Substitutions in a minibinder against L-rhamnose mutarotase

The target was L-rhamnose mutarotase from Actinomycetes.

Target sequence: MSGGAGPGEQVCHLYRLRPGAEAEYERRHARVWPELSALLDEAGIYDYHIYRRDLLLICVLRTRWGHAHAGAVTGSSDVQARWTASLAGLFAEIADADGEPLWAYPVFHHPGHPPP

Starting binder sequence: SLAEEIIEINRRAMASFGVESLDLTLEEQIAVRKEAARELERAFERRGFERSKFEVSVNFFQVNPDRAFLRVYVKVGETDVKRRYNVNDLLENR

All structures and effects of substitutions described here were predicted by computation, not measured.

Round 1. The Tyr73Glu variant's predicted affinity sank far below that of the starting binder, which remained the template. Tyr73, on the binder's second strand, had rested against the target's helical Ala68 and Ala72, whereas the variant could not be placed reliably on the target. A charged carboxylate probably suited those small, nonpolar side chains poorly.

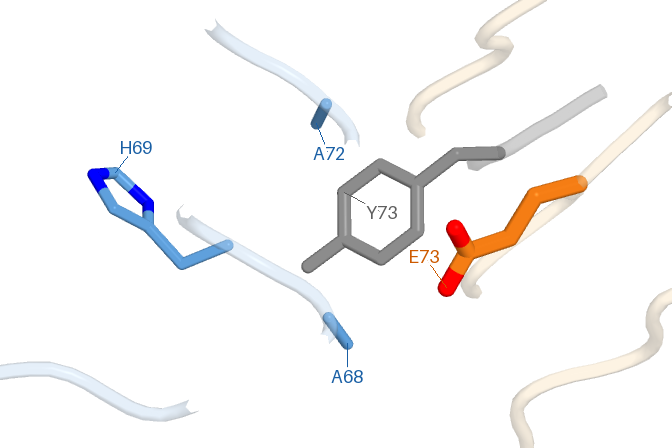
Tyr73Glu, with the old side chain gray, the new one orange, and target Ala68, His69 and Ala72 blue. Here and below, any dashes link polar atoms that lie close in one sampled model; some don't hold up in repeat predictions, and the text doesn't count them.

Round 2. Asn59Glu was predicted to be a large improvement, and the variant became the template. On the binder's first strand, both the old amide and the longer, negatively charged glutamate lay against target Gly75, so the contacts did not explain the gain.

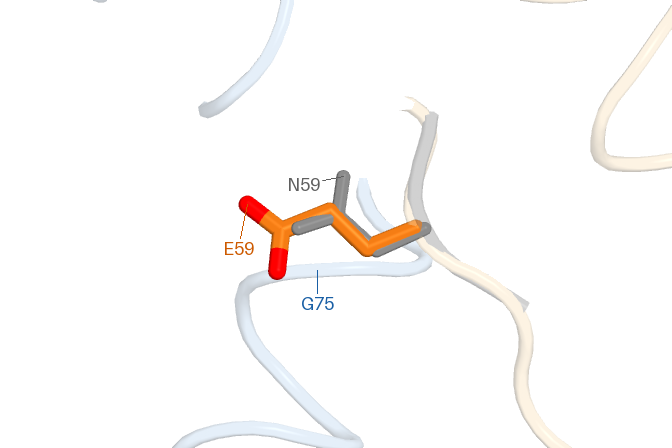
Asn59Glu beside target Gly75.

Round 3. With Arg71Lys and Arg84Asn, the binder's affinity was expected to rise sharply, and both were carried forward. Lys71, on the second strand, preserved a hydrogen bond to the backbone of target Gly99. Asn84, on the third, kept a hydrogen bond to the backbone of target Asp98 and replaced a salt bridge to target Glu100 with a hydrogen bond. Binder Arg67 and Lys82 lost their packing against target Ala97 and Ala68, respectively. Shorter side chains may have fitted this target loop better, but neither substitution was tested alone.

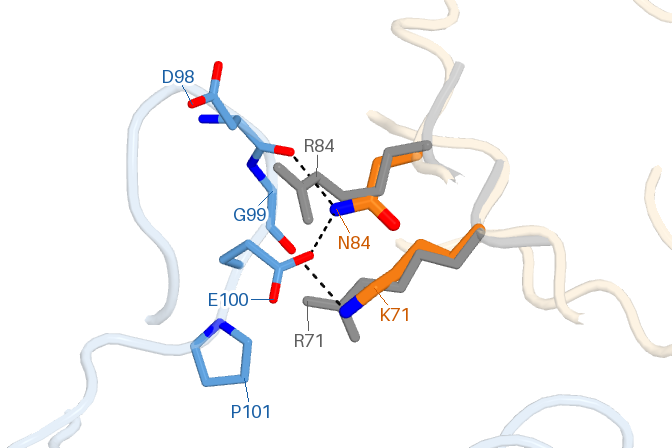
Arg71Lys and Arg84Asn with target Asp98, Gly99, Glu100 and Pro101.

Round 4. Glu59Ser with Phe69Thr greatly weakened predicted binding, and the template stood. Ser59 still met target Gly75. On the second strand, Thr69 exchanged the ring's packing against target Asp98 and Gly99 for a hydrogen bond to the Asp98 backbone, while binder Val63 lost touch with target Ala95. Losing the ring, the glutamate or both could have been responsible.

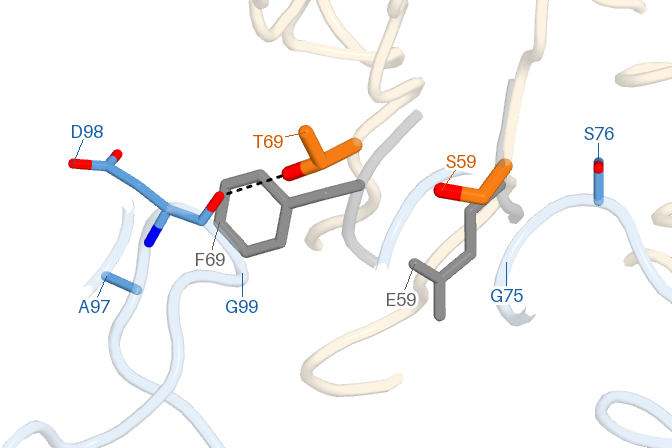
Glu59Ser and Phe69Thr with target Gly75, Ser76, Ala97, Asp98 and Gly99.

Round 5. The computed affinity of the Ser57Phe and Arg67Leu variant rose above the template's, and both substitutions were kept. On the first strand, Ser57 had touched only target Ala72, whereas the phenyl ring also reached Val73 and Ser76. On the second, Leu67 gave up arginine's hydrogen bond to the backbone of target Asp96 and settled against Ala97. Added nonpolar contact plausibly helped, though the credit could not be divided.

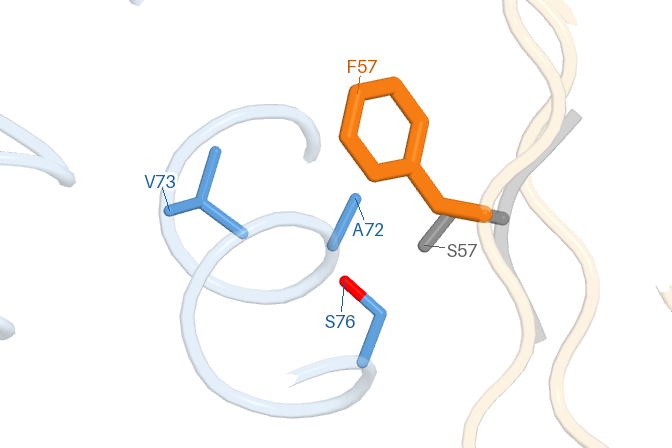
Ser57Phe with target Ala72, Val73 and Ser76.

Round 6. Arg33Lys with Glu59Asn was a predicted setback and was not kept. From the binder's second helix, Arg33 had leaned on target Ser76, hydrogen-bonded to its backbone and formed a salt bridge with Asp78. Lysine stayed against Ser76 and bonded to the backbones of target Gly75 and Ser77, but lacked the bridge. Asn59 still touched Gly75, yet it undid the gain of round 2, so lysine could not take the blame alone.

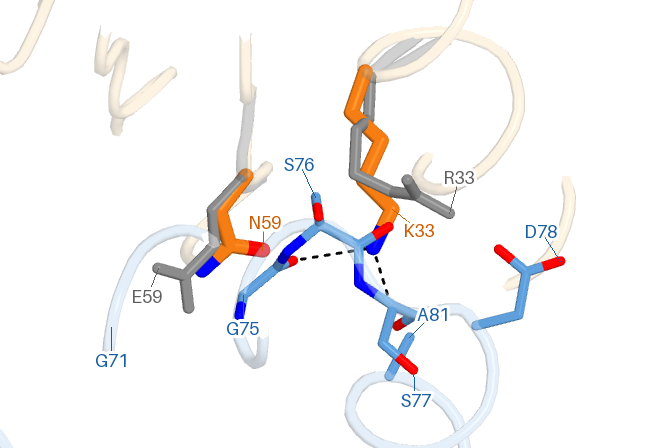
Arg33Lys and Glu59Asn with target Gly75, Ser76, Ser77 and Asp78.

Round 7. When the binder carried Tyr73Arg, its modelled affinity fell, so tyrosine stayed. The template's ring covered target Ala68, His69 and Ala72, while arginine reached only the alanines. Binder Phe57 also lost target Val73 and Ser76, and binder Lys82 lost its salt bridge to target Glu100, suggesting that the tyrosine helped seat other side chains.

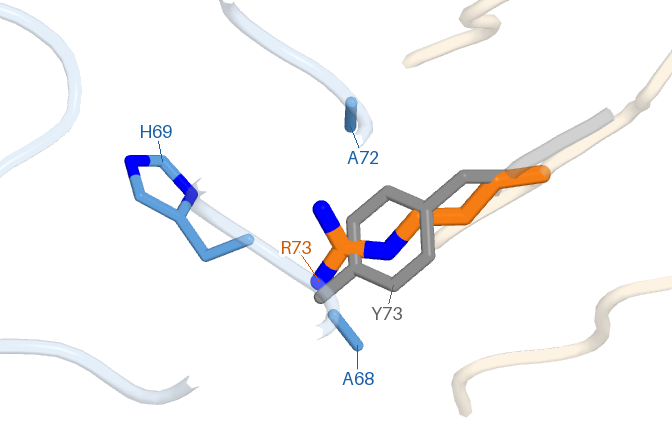
Tyr73Arg with target Ala68, His69 and Ala72.

Round 8. Phe61Val with Leu67Arg weakened computed binding severely, and both were dropped. Phe61, on the first strand, had lain across target Ile94, Ala95 and Gly99; valine merely grazed Gly99, and binder Val63 lost Ala95. Arg67 kept its contact with target Ala97 and added a backbone hydrogen bond there, and binder Lys71 gained a salt bridge to target Glu100. These polar additions apparently could not replace the lost packing.

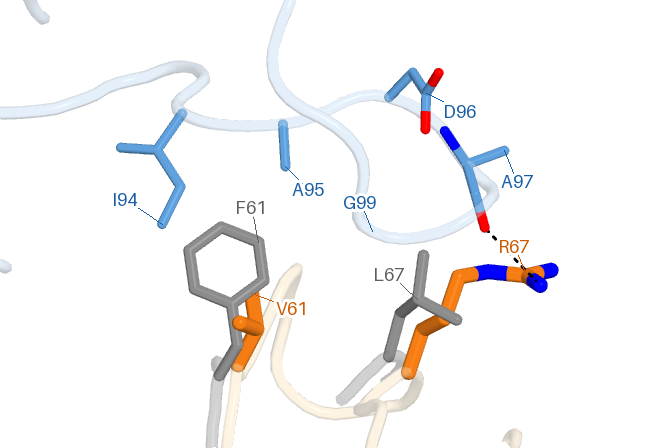
Phe61Val and Leu67Arg with target Ile94, Ala95, Ala97 and Gly99.

Round 9. The Arg33Thr and Lys71Tyr variant's predicted affinity dropped far below the template's, and it was set aside. No dependable bound arrangement emerged. Threonine was presumably unable to reproduce arginine's hold on target Ser76 and Asp78, and a bulky tyrosine may have disrupted the hydrogen bond to target Gly99.

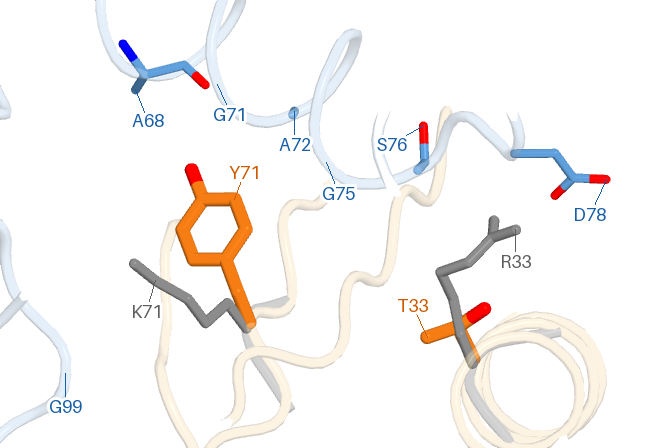
Arg33Thr and Lys71Tyr laid onto the template's pose, near target Ser76, Asp78 and Gly99.

Round 10. Tyr73Ile was a setback in the predictions, leaving the template unchanged. Isoleucine retained target Ala72 but not Ala68 or His69, and binder Phe57 again lost target Val73 and Ser76. Being hydrophobic seemed insufficient here without the reach and flat face of the ring.

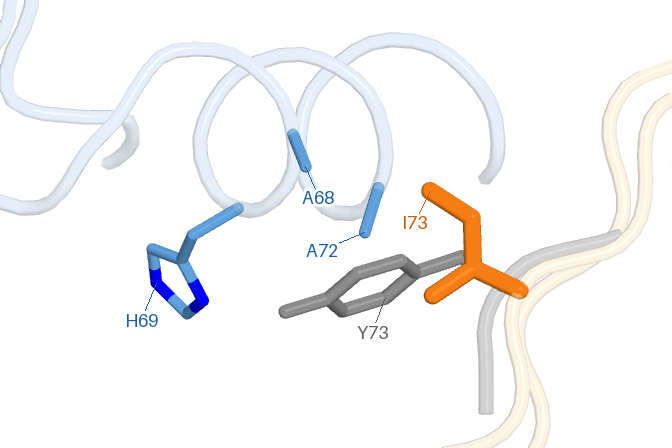
Tyr73Ile with target Ala68, His69 and Ala72.

Round 11. With Leu26Glu, affinity was expected to fall steeply, so leucine was retained. From the second helix, Leu26 had nestled against target Ala81, Arg82 and Ala85, but the variant's position on the target was uncertain. Although a glutamate might in principle pair with Arg82, burying its charge against the alanines probably cost more.

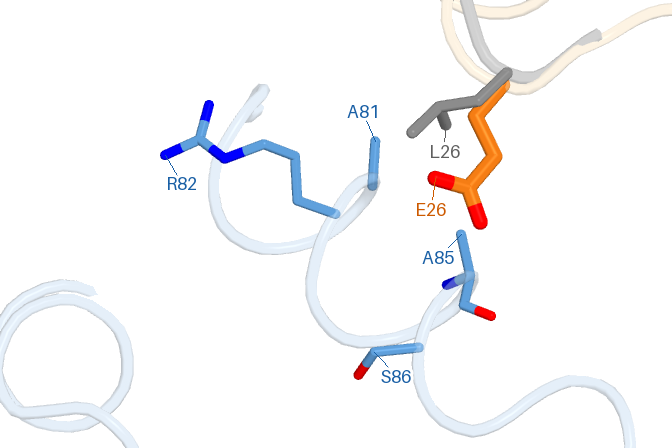
Leu26Glu laid onto the template's pose, with target Ala81, Arg82, Ala85 and Ser86.

Round 12. Leu26Glu with Arg33Gln greatly weakened modelled binding and was discarded. Again the binder had no reliable placement. Neutral glutamine could not supply the salt bridge to target Asp78, but Leu26Glu had been very damaging alone, so this round said little about glutamine.

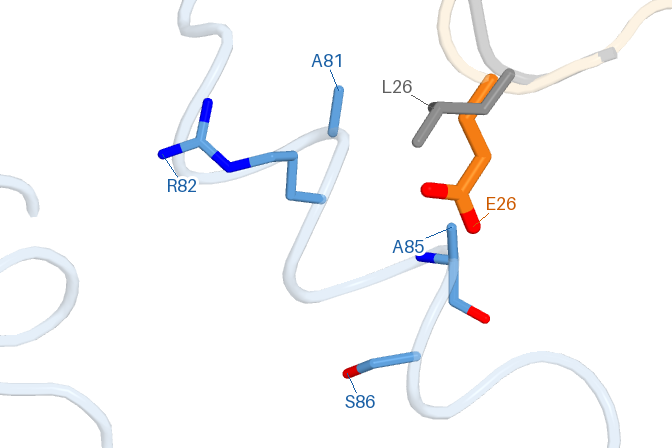
Leu26Glu from the paired variant, laid onto the template's pose near target Ala81, Arg82 and Ala85.

Round 13. The Arg33Tyr and Lys71Glu variant's computed affinity sank far below that of the template, which stood. Its binding geometry was unresolved. The pair removed a positive charge beside target Asp78 and put a negative one near the acidic target loop around Gly99; either could have hurt.

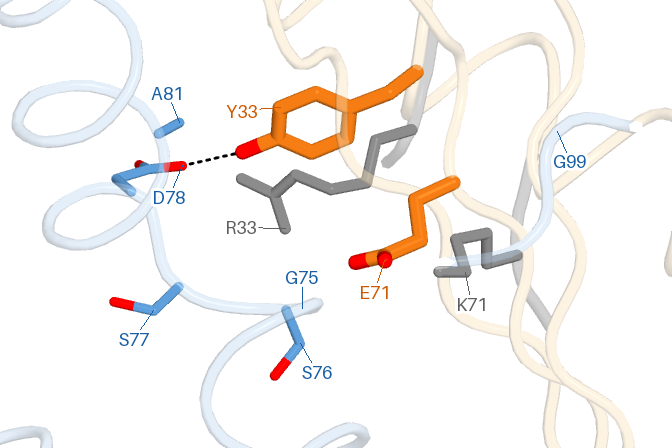
Arg33Tyr and Lys71Glu with target Ser76, Asp78 and Gly99.

Round 14. Arg33Leu with Phe69Tyr was predicted to be a large setback, and neither was kept. No trustworthy complex was obtained. Leucine lacked arginine's polar end, while tyrosine added a hydroxyl to a ring that had lain against target Ala97, Asp98 and Gly99. Whether that hydroxyl alone was tolerable remained unknown.

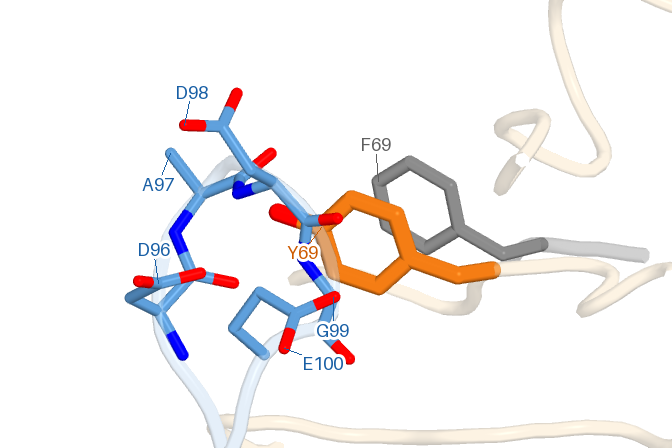
Phe69Tyr laid onto the template's pose, with target Asp96 through Glu100.

Round 15. When the binder carried Gln62Phe, its predicted affinity held about steady, and the template kept glutamine. Either side chain at this first-strand position only brushed target Ile94. Neighbouring side chains on a strand usually point to opposite faces, so a ring between binder Phe61 and Val63 probably had little target surface to cover.

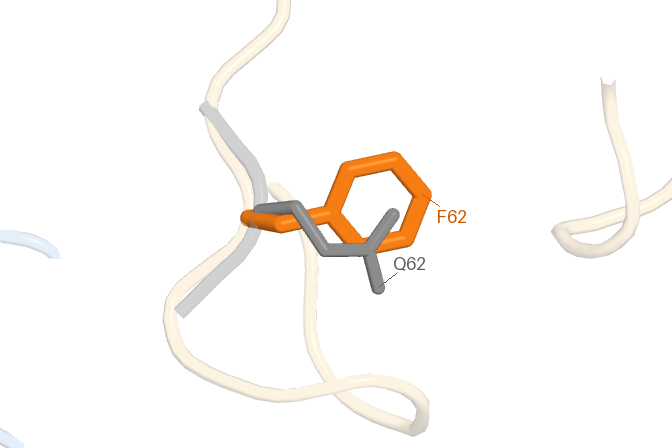
Gln62Phe, with no target residue close enough to be drawn.

Round 16. Arg33Ser with Asn86Asp weakened predicted binding and was not adopted. Serine made no lasting contact where arginine had engaged target Ser76 and Asp78. Binder position 86, on the third strand, had no consistent target contact before or after, making arginine's loss the likelier cause, though the added charge might also have mattered.

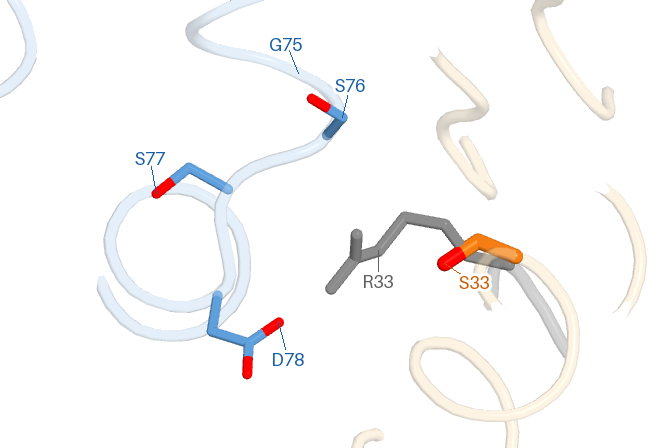
Arg33Ser with target Gly75, Ser76, Ser77 and Asp78.

Round 17. The Arg33Gly and Asn64Ser variant's modelled affinity fell far below the template's, so it too was set aside. The contacts from position 33 to target Ser76 and Asp78 vanished, while neither residue at binder position 64, on the first strand, held the target steadily. Glycine may also have loosened the binder's helix.

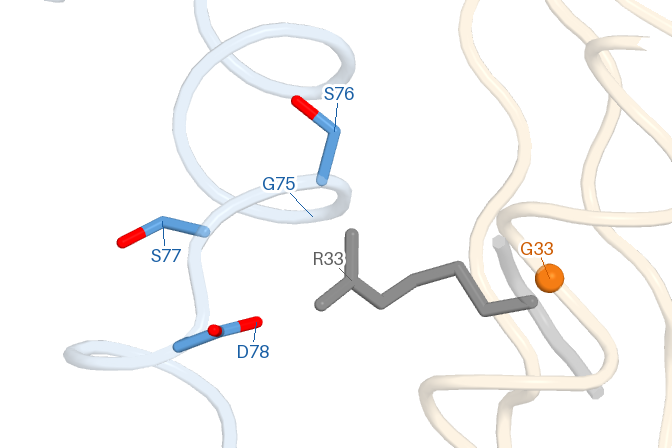
Arg33Gly with target Gly75, Ser76, Ser77 and Asp78.

Round 18. Phe61Trp with Tyr73Trp was computed to be a large setback and was not kept. Trp61 preserved phenylalanine's contacts and added target Pro101, but Trp73 held only target Ala72. Binder Phe57 lost target Val73, and binder Leu67 lost target Ala97. One or both larger rings may have disturbed the surrounding fit.

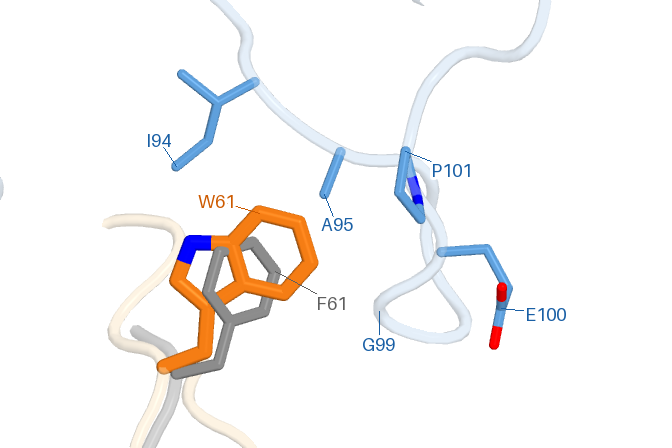
Phe61Trp with target Ile94, Ala95, Gly99, Glu100 and Pro101.

The best design overall was the template from round 5, carrying Ser57Phe, Asn59Glu, Arg67Leu, Arg71Lys and Arg84Asn. It ranked far above the start, and its interface was predicted with confidence.

Final binder sequence: SLAEEIIEINRRAMASFGVESLDLTLEEQIAVRKEAARELERAFERRGFERSKFEVFVEFFQVNPDLAFLKVYVKVGETDVKRNYNVNDLLENR

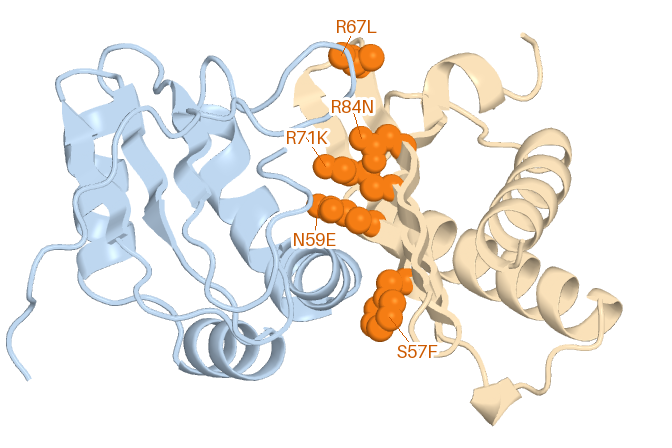
The final complex, with the target pale blue, the binder pale orange and side chains that differ from the start as orange spheres.

Along the target's helices, the predictions favored leucine at binder position 26, joined by Ile30 against target Ala81, and tyrosine at 73 over target Ala68, His69 and Ala72. Glutamate at 59 was strongly preferred to asparagine, for unclear reasons, and Phe57 broadened the packing as part of a favorable pair. Binder Arg33 and Lys34 supplied positive charge to target Asp78. Every variant lacking Arg33 fared worse, although each carried a second substitution.

Along the target loop from Ile94 to Glu100, the predictions favored nonpolar cover from binder Phe61, Val63, Leu67 and Phe69, with hydrogen bonds from Lys71 and Asn84 and a salt bridge from Lys82; this evidence came from contacts and paired substitutions. They argued most directly against glutamate at binder position 26 and against glutamate, arginine or isoleucine at 73. Less directly, they discouraged shrinking the side chains at 61 or 69, or enlarging 61 and 73 together, even when new contacts appeared in exchange.